Q: What chemical problem does this site pose?

A: The target, a gliding motility-associated C-terminal domain-containing protein from Bacteroidota, presents strands where tyrosines and aliphatic side chains lie beside lysines. A binder must cover greasy surface while accommodating positive charge. The structures and binding changes here are all computed, with nothing measured in a lab.

Q: The target sequence is: MIQNETEETEIRQPTFSIPNIFTPNGDNINDFFVIEQIPDIESSHLYIYNLSGRVLYEKMNYKNDWNGNHLPDGVYLYIYKFIYKGNEFIRKGTLTIKRR

The starting nanobody is: QVQLQESGGGLVQAGGSLTLSCAVSGLALRNYADGWFRQAPGKEREFVAAIRYNGRKTYYTDSVKGRFTISRDNAKNTVFLQMNSLKPEDTAVYYCAAIIDFFLILLRTQAAYDYWGQGTQVTVSS

Predicted starting complex, target first:
Amino acid sequence: MIQNETEETEIRQPTFSIPNIFTPNGDNINDFFVIEQIPDIESSHLYIYNLSGRVLYEKMNYKNDWNGNHLPDGVYLYIYKFIYKGNEFIRKGTLTIKRR
Amino acid sequence: QVQLQESGGGLVQAGGSLTLSCAVSGLALRNYADGWFRQAPGKEREFVAAIRYNGRKTYYTDSVKGRFTISRDNAKNTVFLQMNSLKPEDTAVYYCAAIIDFFLILLRTQAAYDYWGQGTQVTVSS
Repeated sequence: MIQNETEETEIRQPTFSIPNIFTPNGDNINDFFVIEQIPDIESSHLYIYNLSGRVLYEKMNYKNDWNGNHLPDGVYLYIYKFIYKGNEFIRKGTLTIKRR
Repeated sequence: QVQLQESGGGLVQAGGSLTLSCAVSGLALRNYADGWFRQAPGKEREFVAAIRYNGRKTYYTDSVKGRFTISRDNAKNTVFLQMNSLKPEDTAVYYCAAIIDFFLILLRTQAAYDYWGQGTQVTVSS
């Protein structure tokens, strides 16, 4: 059994896109909240909140398949937690749902 | 590189007082906030209090309002939680946490906090 672990160079947060708007109106254009998929994401946890801080959607290992349910048009908050190369990172932002 | 270290926990009788401290190092940002969360045995971690870096605005969960005061000494990079009129239901492990790049409503949301201390036990006996 190997008893020691080699300390690696600090793992930095990866660069990737999380949009701040999508249009789930059924026209097959931006109908889902799509987070850019990159290699070496081991797991993820997506949270969507309203502006009062109440969680409205929560998904382990998000699969880019959320159409906003029946949430009204407006501004929401997301938290996207993920494990990348063994380290946890958090992305936070606003998300606008706009059907018209 | 960012480190948060709690101290000041212990055993106290109901009605008593304790002051918790959180030494914060490695944060060079000016737009951040410090929070205290607590977790009683068998319960989820819950928000207690938060203070923005500028010290102008503080936030509390309802059950501690009027009893707990959060404050900050920027010269020492230390956040304090003064806990007065302690009750047995305040018994918990208390965690210091820091949040950066935040929306104000997320100050109460543990999932949004970027850095956490290891916790300090507070036990309030009858």

How do they meet?

A: Through the nanobody's CDR3 loop, with residues numbered sequentially along each chain. Its Phe103 and Leu106 cover the target's Leu77, while its Asp114 and the backbones of Ile100 and Ala112 engage the target's Lys92.

Q: The first round combines N31D, A111E and A112V in the binder. Asn31, in CDR1, has no steady contact, Ala111 rests against target Tyr47, and Ala112 hydrogen-bonds to Lys92. What happens?

A: The set is predicted to diminish binding, and no reliable pose emerges. Branched valine may crowd the backbone bond, but no mutation is isolated.

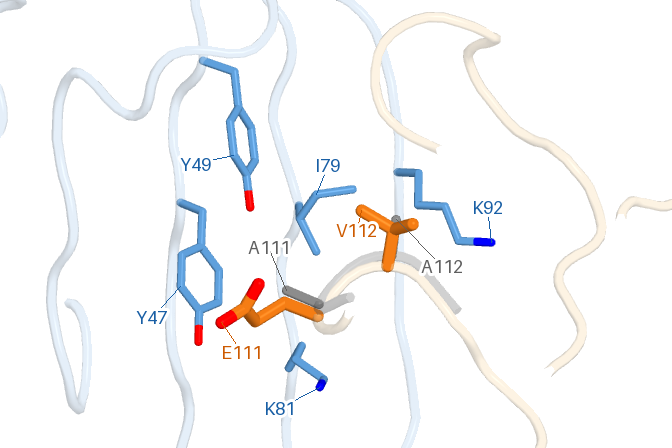
A111E and A112V near Tyr47 and Lys92, with old side chains gray, new ones orange and target residues blue. These views use one predicted model apiece and draw its polar contacts as dashes; the text follows the consensus of the predictions, so the two can differ.

Q: What about I100S, F103I and A112L? Ile100 and Ala112 bond to target Lys92, and Phe103 lies against Leu77, Gly93 and Thr94.

A: Predicted binding falls sharply, leaving the pose uncertain. Losing the flat ring or enlarging Ala112 could each contribute.

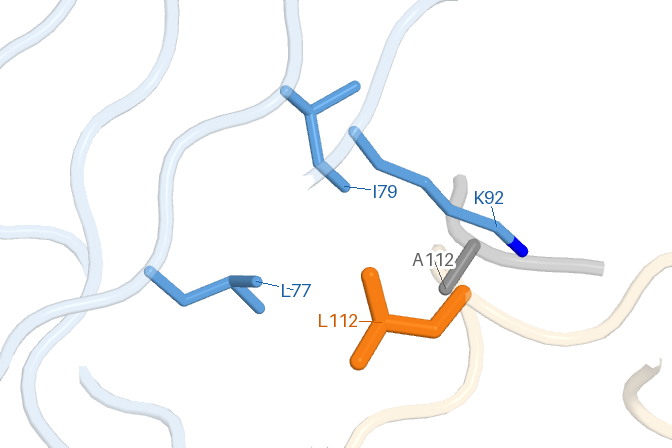
A112L near Leu77, Ile79 and Lys92.

Q: And F103Y, I105Q and A111E? Phe103 covers that same patch, Ile105 touches target Ser52, and Ala111 touches Tyr47.

A: Together they are predicted to boost binding, and this becomes the running best. Tyr103 keeps the ring's contacts and adds Lys92, Gln105 meets Leu51 and Leu77, and Glu111 stays against Tyr47. Broader coverage may explain the gain, though the credit is shared.

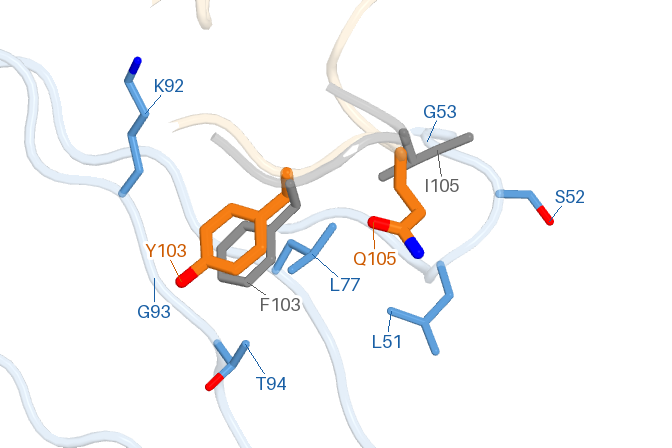
F103Y and I105Q near Leu51, Ser52, Leu77 and Lys92.

Q: From there come T109L, E111H and Y113R. Thr109 sits against target Tyr49, Glu111 against Tyr47, and Tyr113 grazes Ile90. How do they fare?

A: They are predicted to diminish binding greatly, with no dependable placement. Removing an acid and adding arginine may suit the nearby lysines poorly.

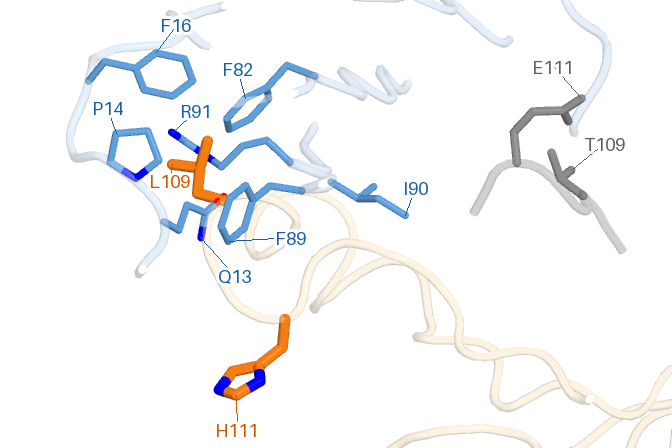
T109L and E111H overlaid on the earlier design's pose, with target residues including Phe82, Phe89 and Ile90.

Q: What does E111D do alone, shortening the acid that touches target Tyr47?

A: It is predicted to diminish binding. Asp111 keeps Tyr47 and even forms a salt bridge with Lys81, so the contacts do not explain the loss. Glutamate's extra reach may matter more than that charge pair.

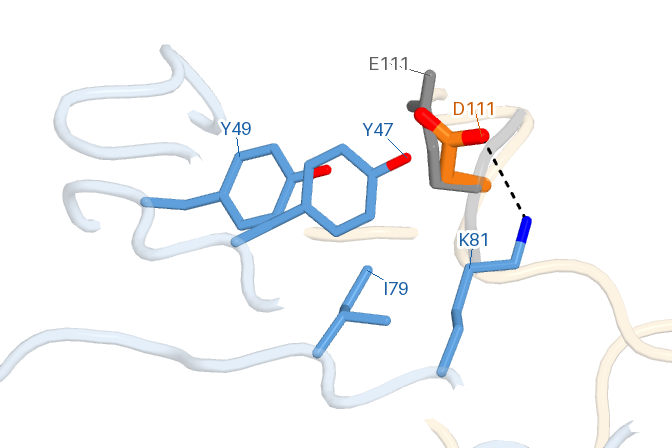
E111D near Tyr47, Tyr49 and Lys81.

Q: And A112F, where alanine's backbone bonds to target Lys92?

A: Expected binding drops steeply, and the model cannot settle on a pose. A backbone bond requires close approach, which a bulky ring probably obstructs.

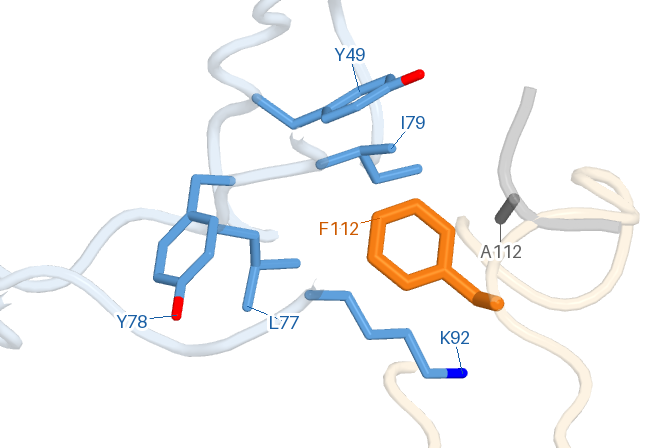
A112F near Leu77, Ile79 and Lys92.

Q: Next are Y103K, Y113G and D114G. Tyr103 covers target Leu77 and Lys92 through Thr94, Tyr113 brushes Ile90, and Asp114 pairs with Lys92. What follows?

A: A large predicted loss of binding, with no trustworthy pose. Plausibly, the added positive charge repels Lys92 and the glycines loosen the loop.

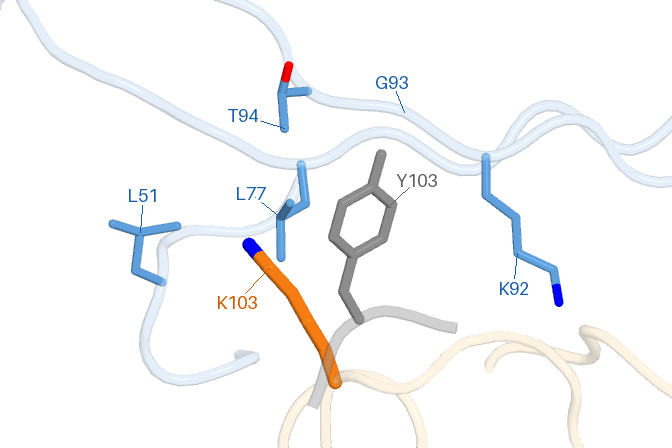
Y103K overlaid on the earlier design's pose, near Leu77, Lys92 and Thr94.

Q: How about Y103V, L106M and D114I? Besides Tyr103's patch and Asp114's salt bridge, this involves Leu106, which nestles against target Tyr49, Leu77 and Ile79.

A: The combination is predicted to diminish binding severely, and its placement is unclear. Hydrophobic replacements apparently do not suffice, though any of them could be responsible.

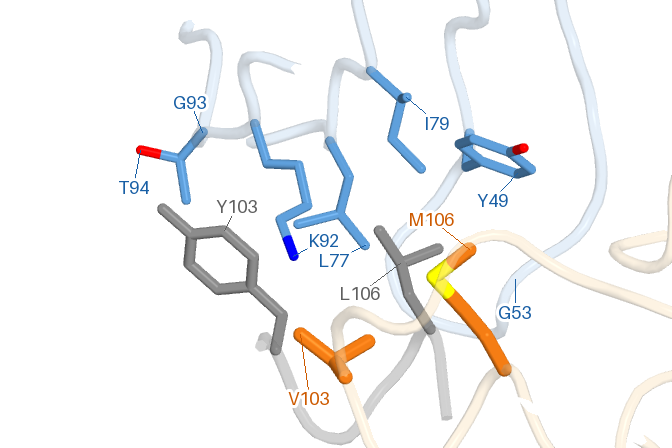
L106M and Y103V near Tyr49, Leu77, Ile79 and Lys92.

Q: What of Y103N, L106F and Y113F? Tyr103 and Leu106 share target Leu77, while Tyr113 only skims Ile90.

A: Modelled binding is much weaker, with no convincing pose. Asparagine may cover too little, or phenylalanine may overfill Leu106's space.

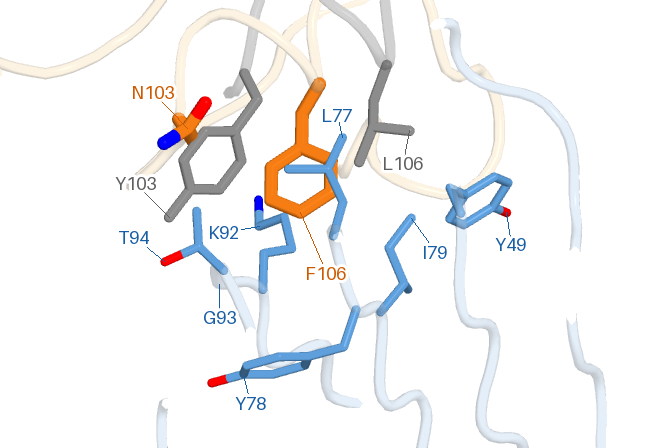
L106F and Y103N near Tyr49, Leu77 and Ile79.

Q: And I99V, I100V and Y103H? Ile99 lightly touches target Lys92, Ile100 bonds to it, and Tyr103 lies against it and its neighbours.

A: These are predicted to diminish binding heavily, leaving the complex unresolved. Each side chain shrinks, perhaps weakening the loop's support around Lys92.

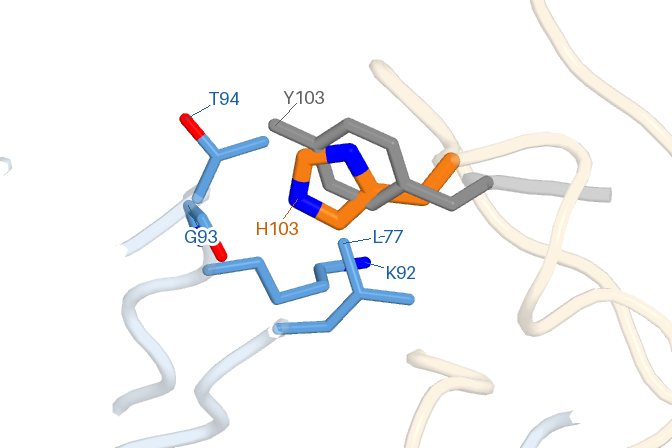
Y103H near Leu77, Lys92, Gly93 and Thr94.

Q: What about Y103H by itself, replacing the ring over target Leu77, Lys92, Gly93 and Thr94?

A: Predicted binding declines, though less than with the valines included. His103 retains only Leu77, and the binder's Gln105 loses its own contact there. The smaller, more polar ring seems unable to span the patch.

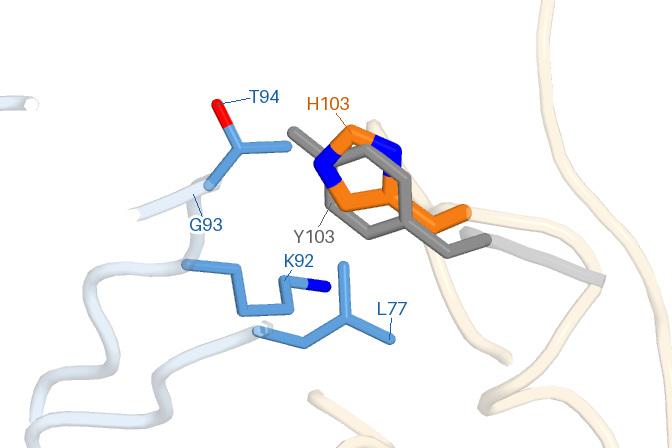
Y103H alone, beside Leu77 and Lys92 through Thr94.

Q: Another round brings I99L, I100G and A112F. Ile99 brushes target Lys92, and the other two bond to it through their backbones. The result?

A: Binding is predicted to diminish markedly, and no pose is credible. A112F does similar damage alone, so this says little about its companions.

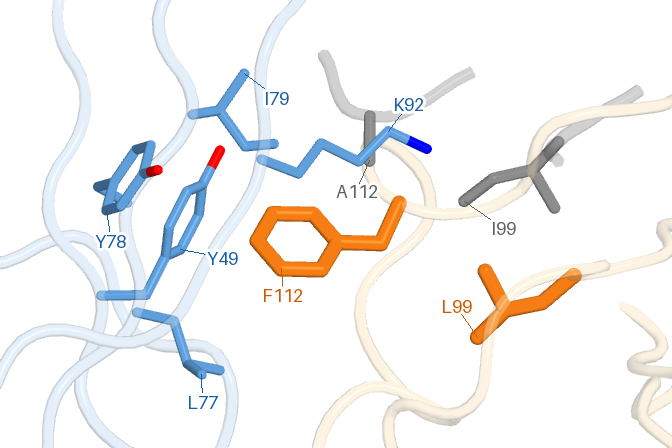
A112F and I99L near Leu77, Ile79 and Lys92.

Q: What does Y113P do, given that Tyr113 makes only glancing contact with target Ile90?

A: It brings a large predicted loss and an indeterminate pose. That faint contact hardly explains it. Proline may distort the backbone between Ala112 and Asp114, which both engage Lys92, or tyrosine may support the loop itself.

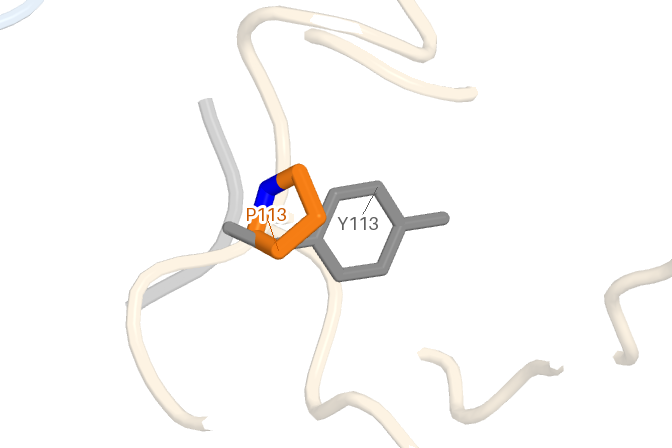
Y113P overlaid on the earlier design's pose, with no target residue close enough to draw.

Q: And I100P, Y103F and D114E? All three original residues contact target Lys92, by backbone bond, ring and salt bridge respectively.

A: They are predicted to diminish binding drastically, with no reliable arrangement. Proline lacks an amide hydrogen and restricts the backbone, making it a suspect, especially as the starting design accommodates Phe103.

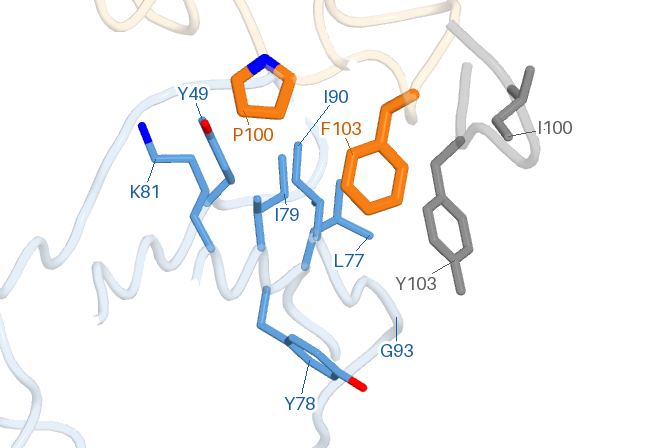
Y103F and I100P, with target residues including Tyr49, Leu77 and Ile79.

Q: What happens with T109R, where threonine leans on target Tyr49?

A: It is predicted to boost binding and joins the running best. Arg109 keeps Tyr49, while the binder's Glu111 gains packing and a hydrogen bond with that tyrosine, and Ala112 reaches Ile79. Arginine can lie along an aromatic ring and may also help orient the glutamate.

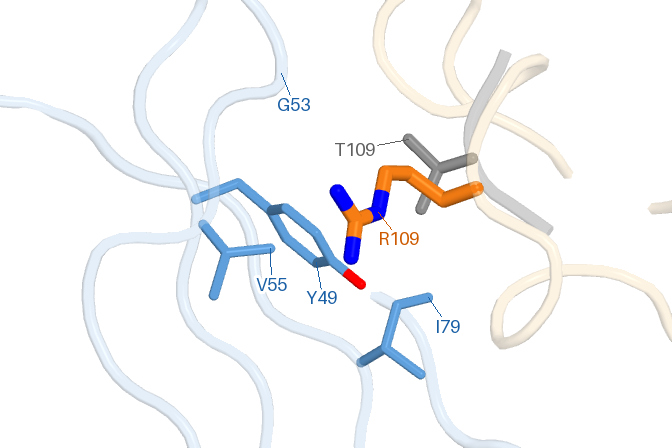
T109R near Tyr49, Val55 and Ile79.

Q: On that design, what does D114N do, where aspartate forms a salt bridge with target Lys92?

A: Predicted binding goes down. Asn114 makes a hydrogen bond instead, Glu111 loses its packing against Tyr49, and Ala112 loses Ile79. The charge pair probably helps seat the loop.

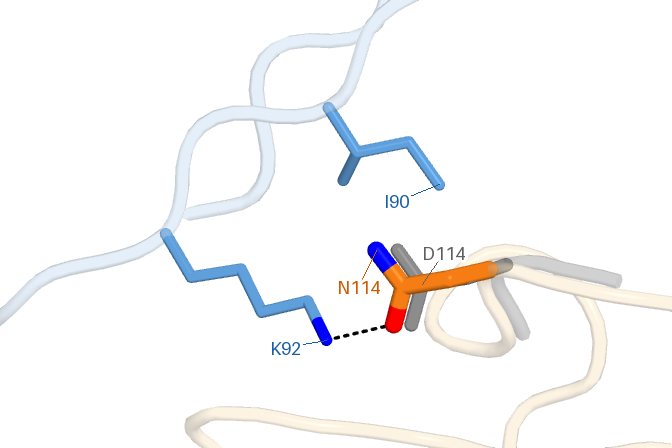
D114N near Ile90 and Lys92.

Q: And N54S, I99D and D114N together? Asn54, in CDR2, has no steady contact, Ile99 grazes target Lys92, and Asp114 pairs with it.

A: This set is predicted to boost binding and is carried forward. Asp99 now forms the salt bridge, Asn114 just brushes Ile90 and Lys92, and Ser54 makes no lasting contact. Glu111 gains Ile79 as Ala112 loses it. Since D114N alone is unfavorable, Asp99 probably compensates by supplying the charge, although a contribution from N54S cannot be excluded.

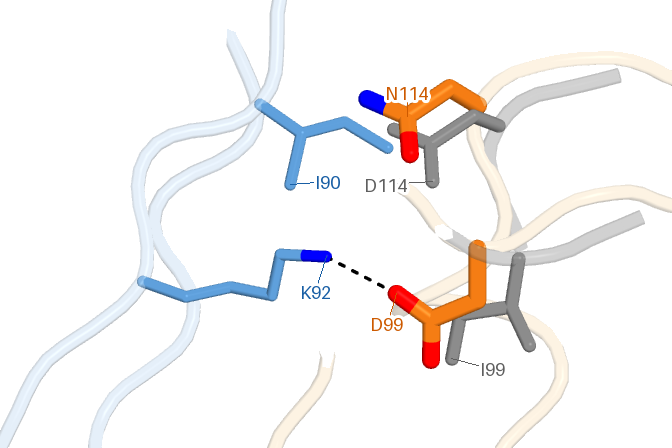
D114N and I99D near Ile90 and Lys92.

Q: Which design is best overall?

A: That one, carrying N54S, I99D, F103Y, I105Q, T109R, A111E and D114N. It is predicted to bind far better than the start, with moderate confidence in the interface.

Its sequence is: QVQLQESGGGLVQAGGSLTLSCAVSGLALRNYADGWFRQAPGKEREFVAAIRYSGRKTYYTDSVKGRFTISRDNAKNTVFLQMNSLKPEDTAVYYCAADIDFYLQLLRRQEAYNYWGQGTQVTVSS

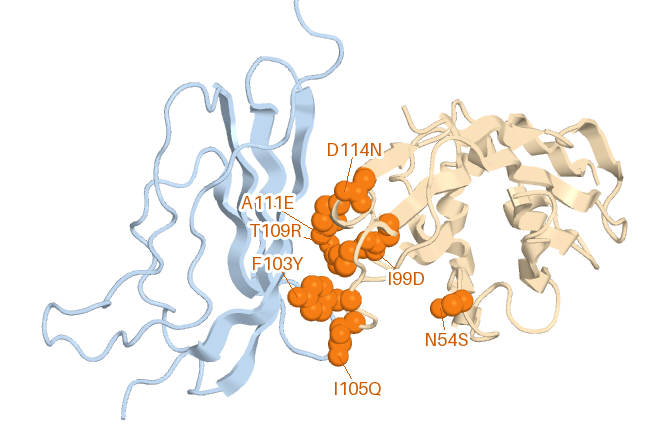
The final complex, with the target pale blue, the binder pale orange and side chains that differ from the start as orange spheres.

Q: So what does this target want from a binder?

A: The predictions favor a CDR3 that holds target Lys92 with backbone bonds from binder positions 100 and 112, plus an acid, at 99 in the best design or 114 earlier. They favor a large aromatic ring at 103 across Leu77 and Gly93, and arginine at 109 with glutamate at 111 around Tyr49. Leu106 covers Tyr49, Leu77 and Ile79, and Gln105 reaches Leu51, though neither is tested alone.

They argue against bulk at 112, proline at 113, histidine at 103, the shorter acid at 111, and leaving Lys92 without a negatively charged partner.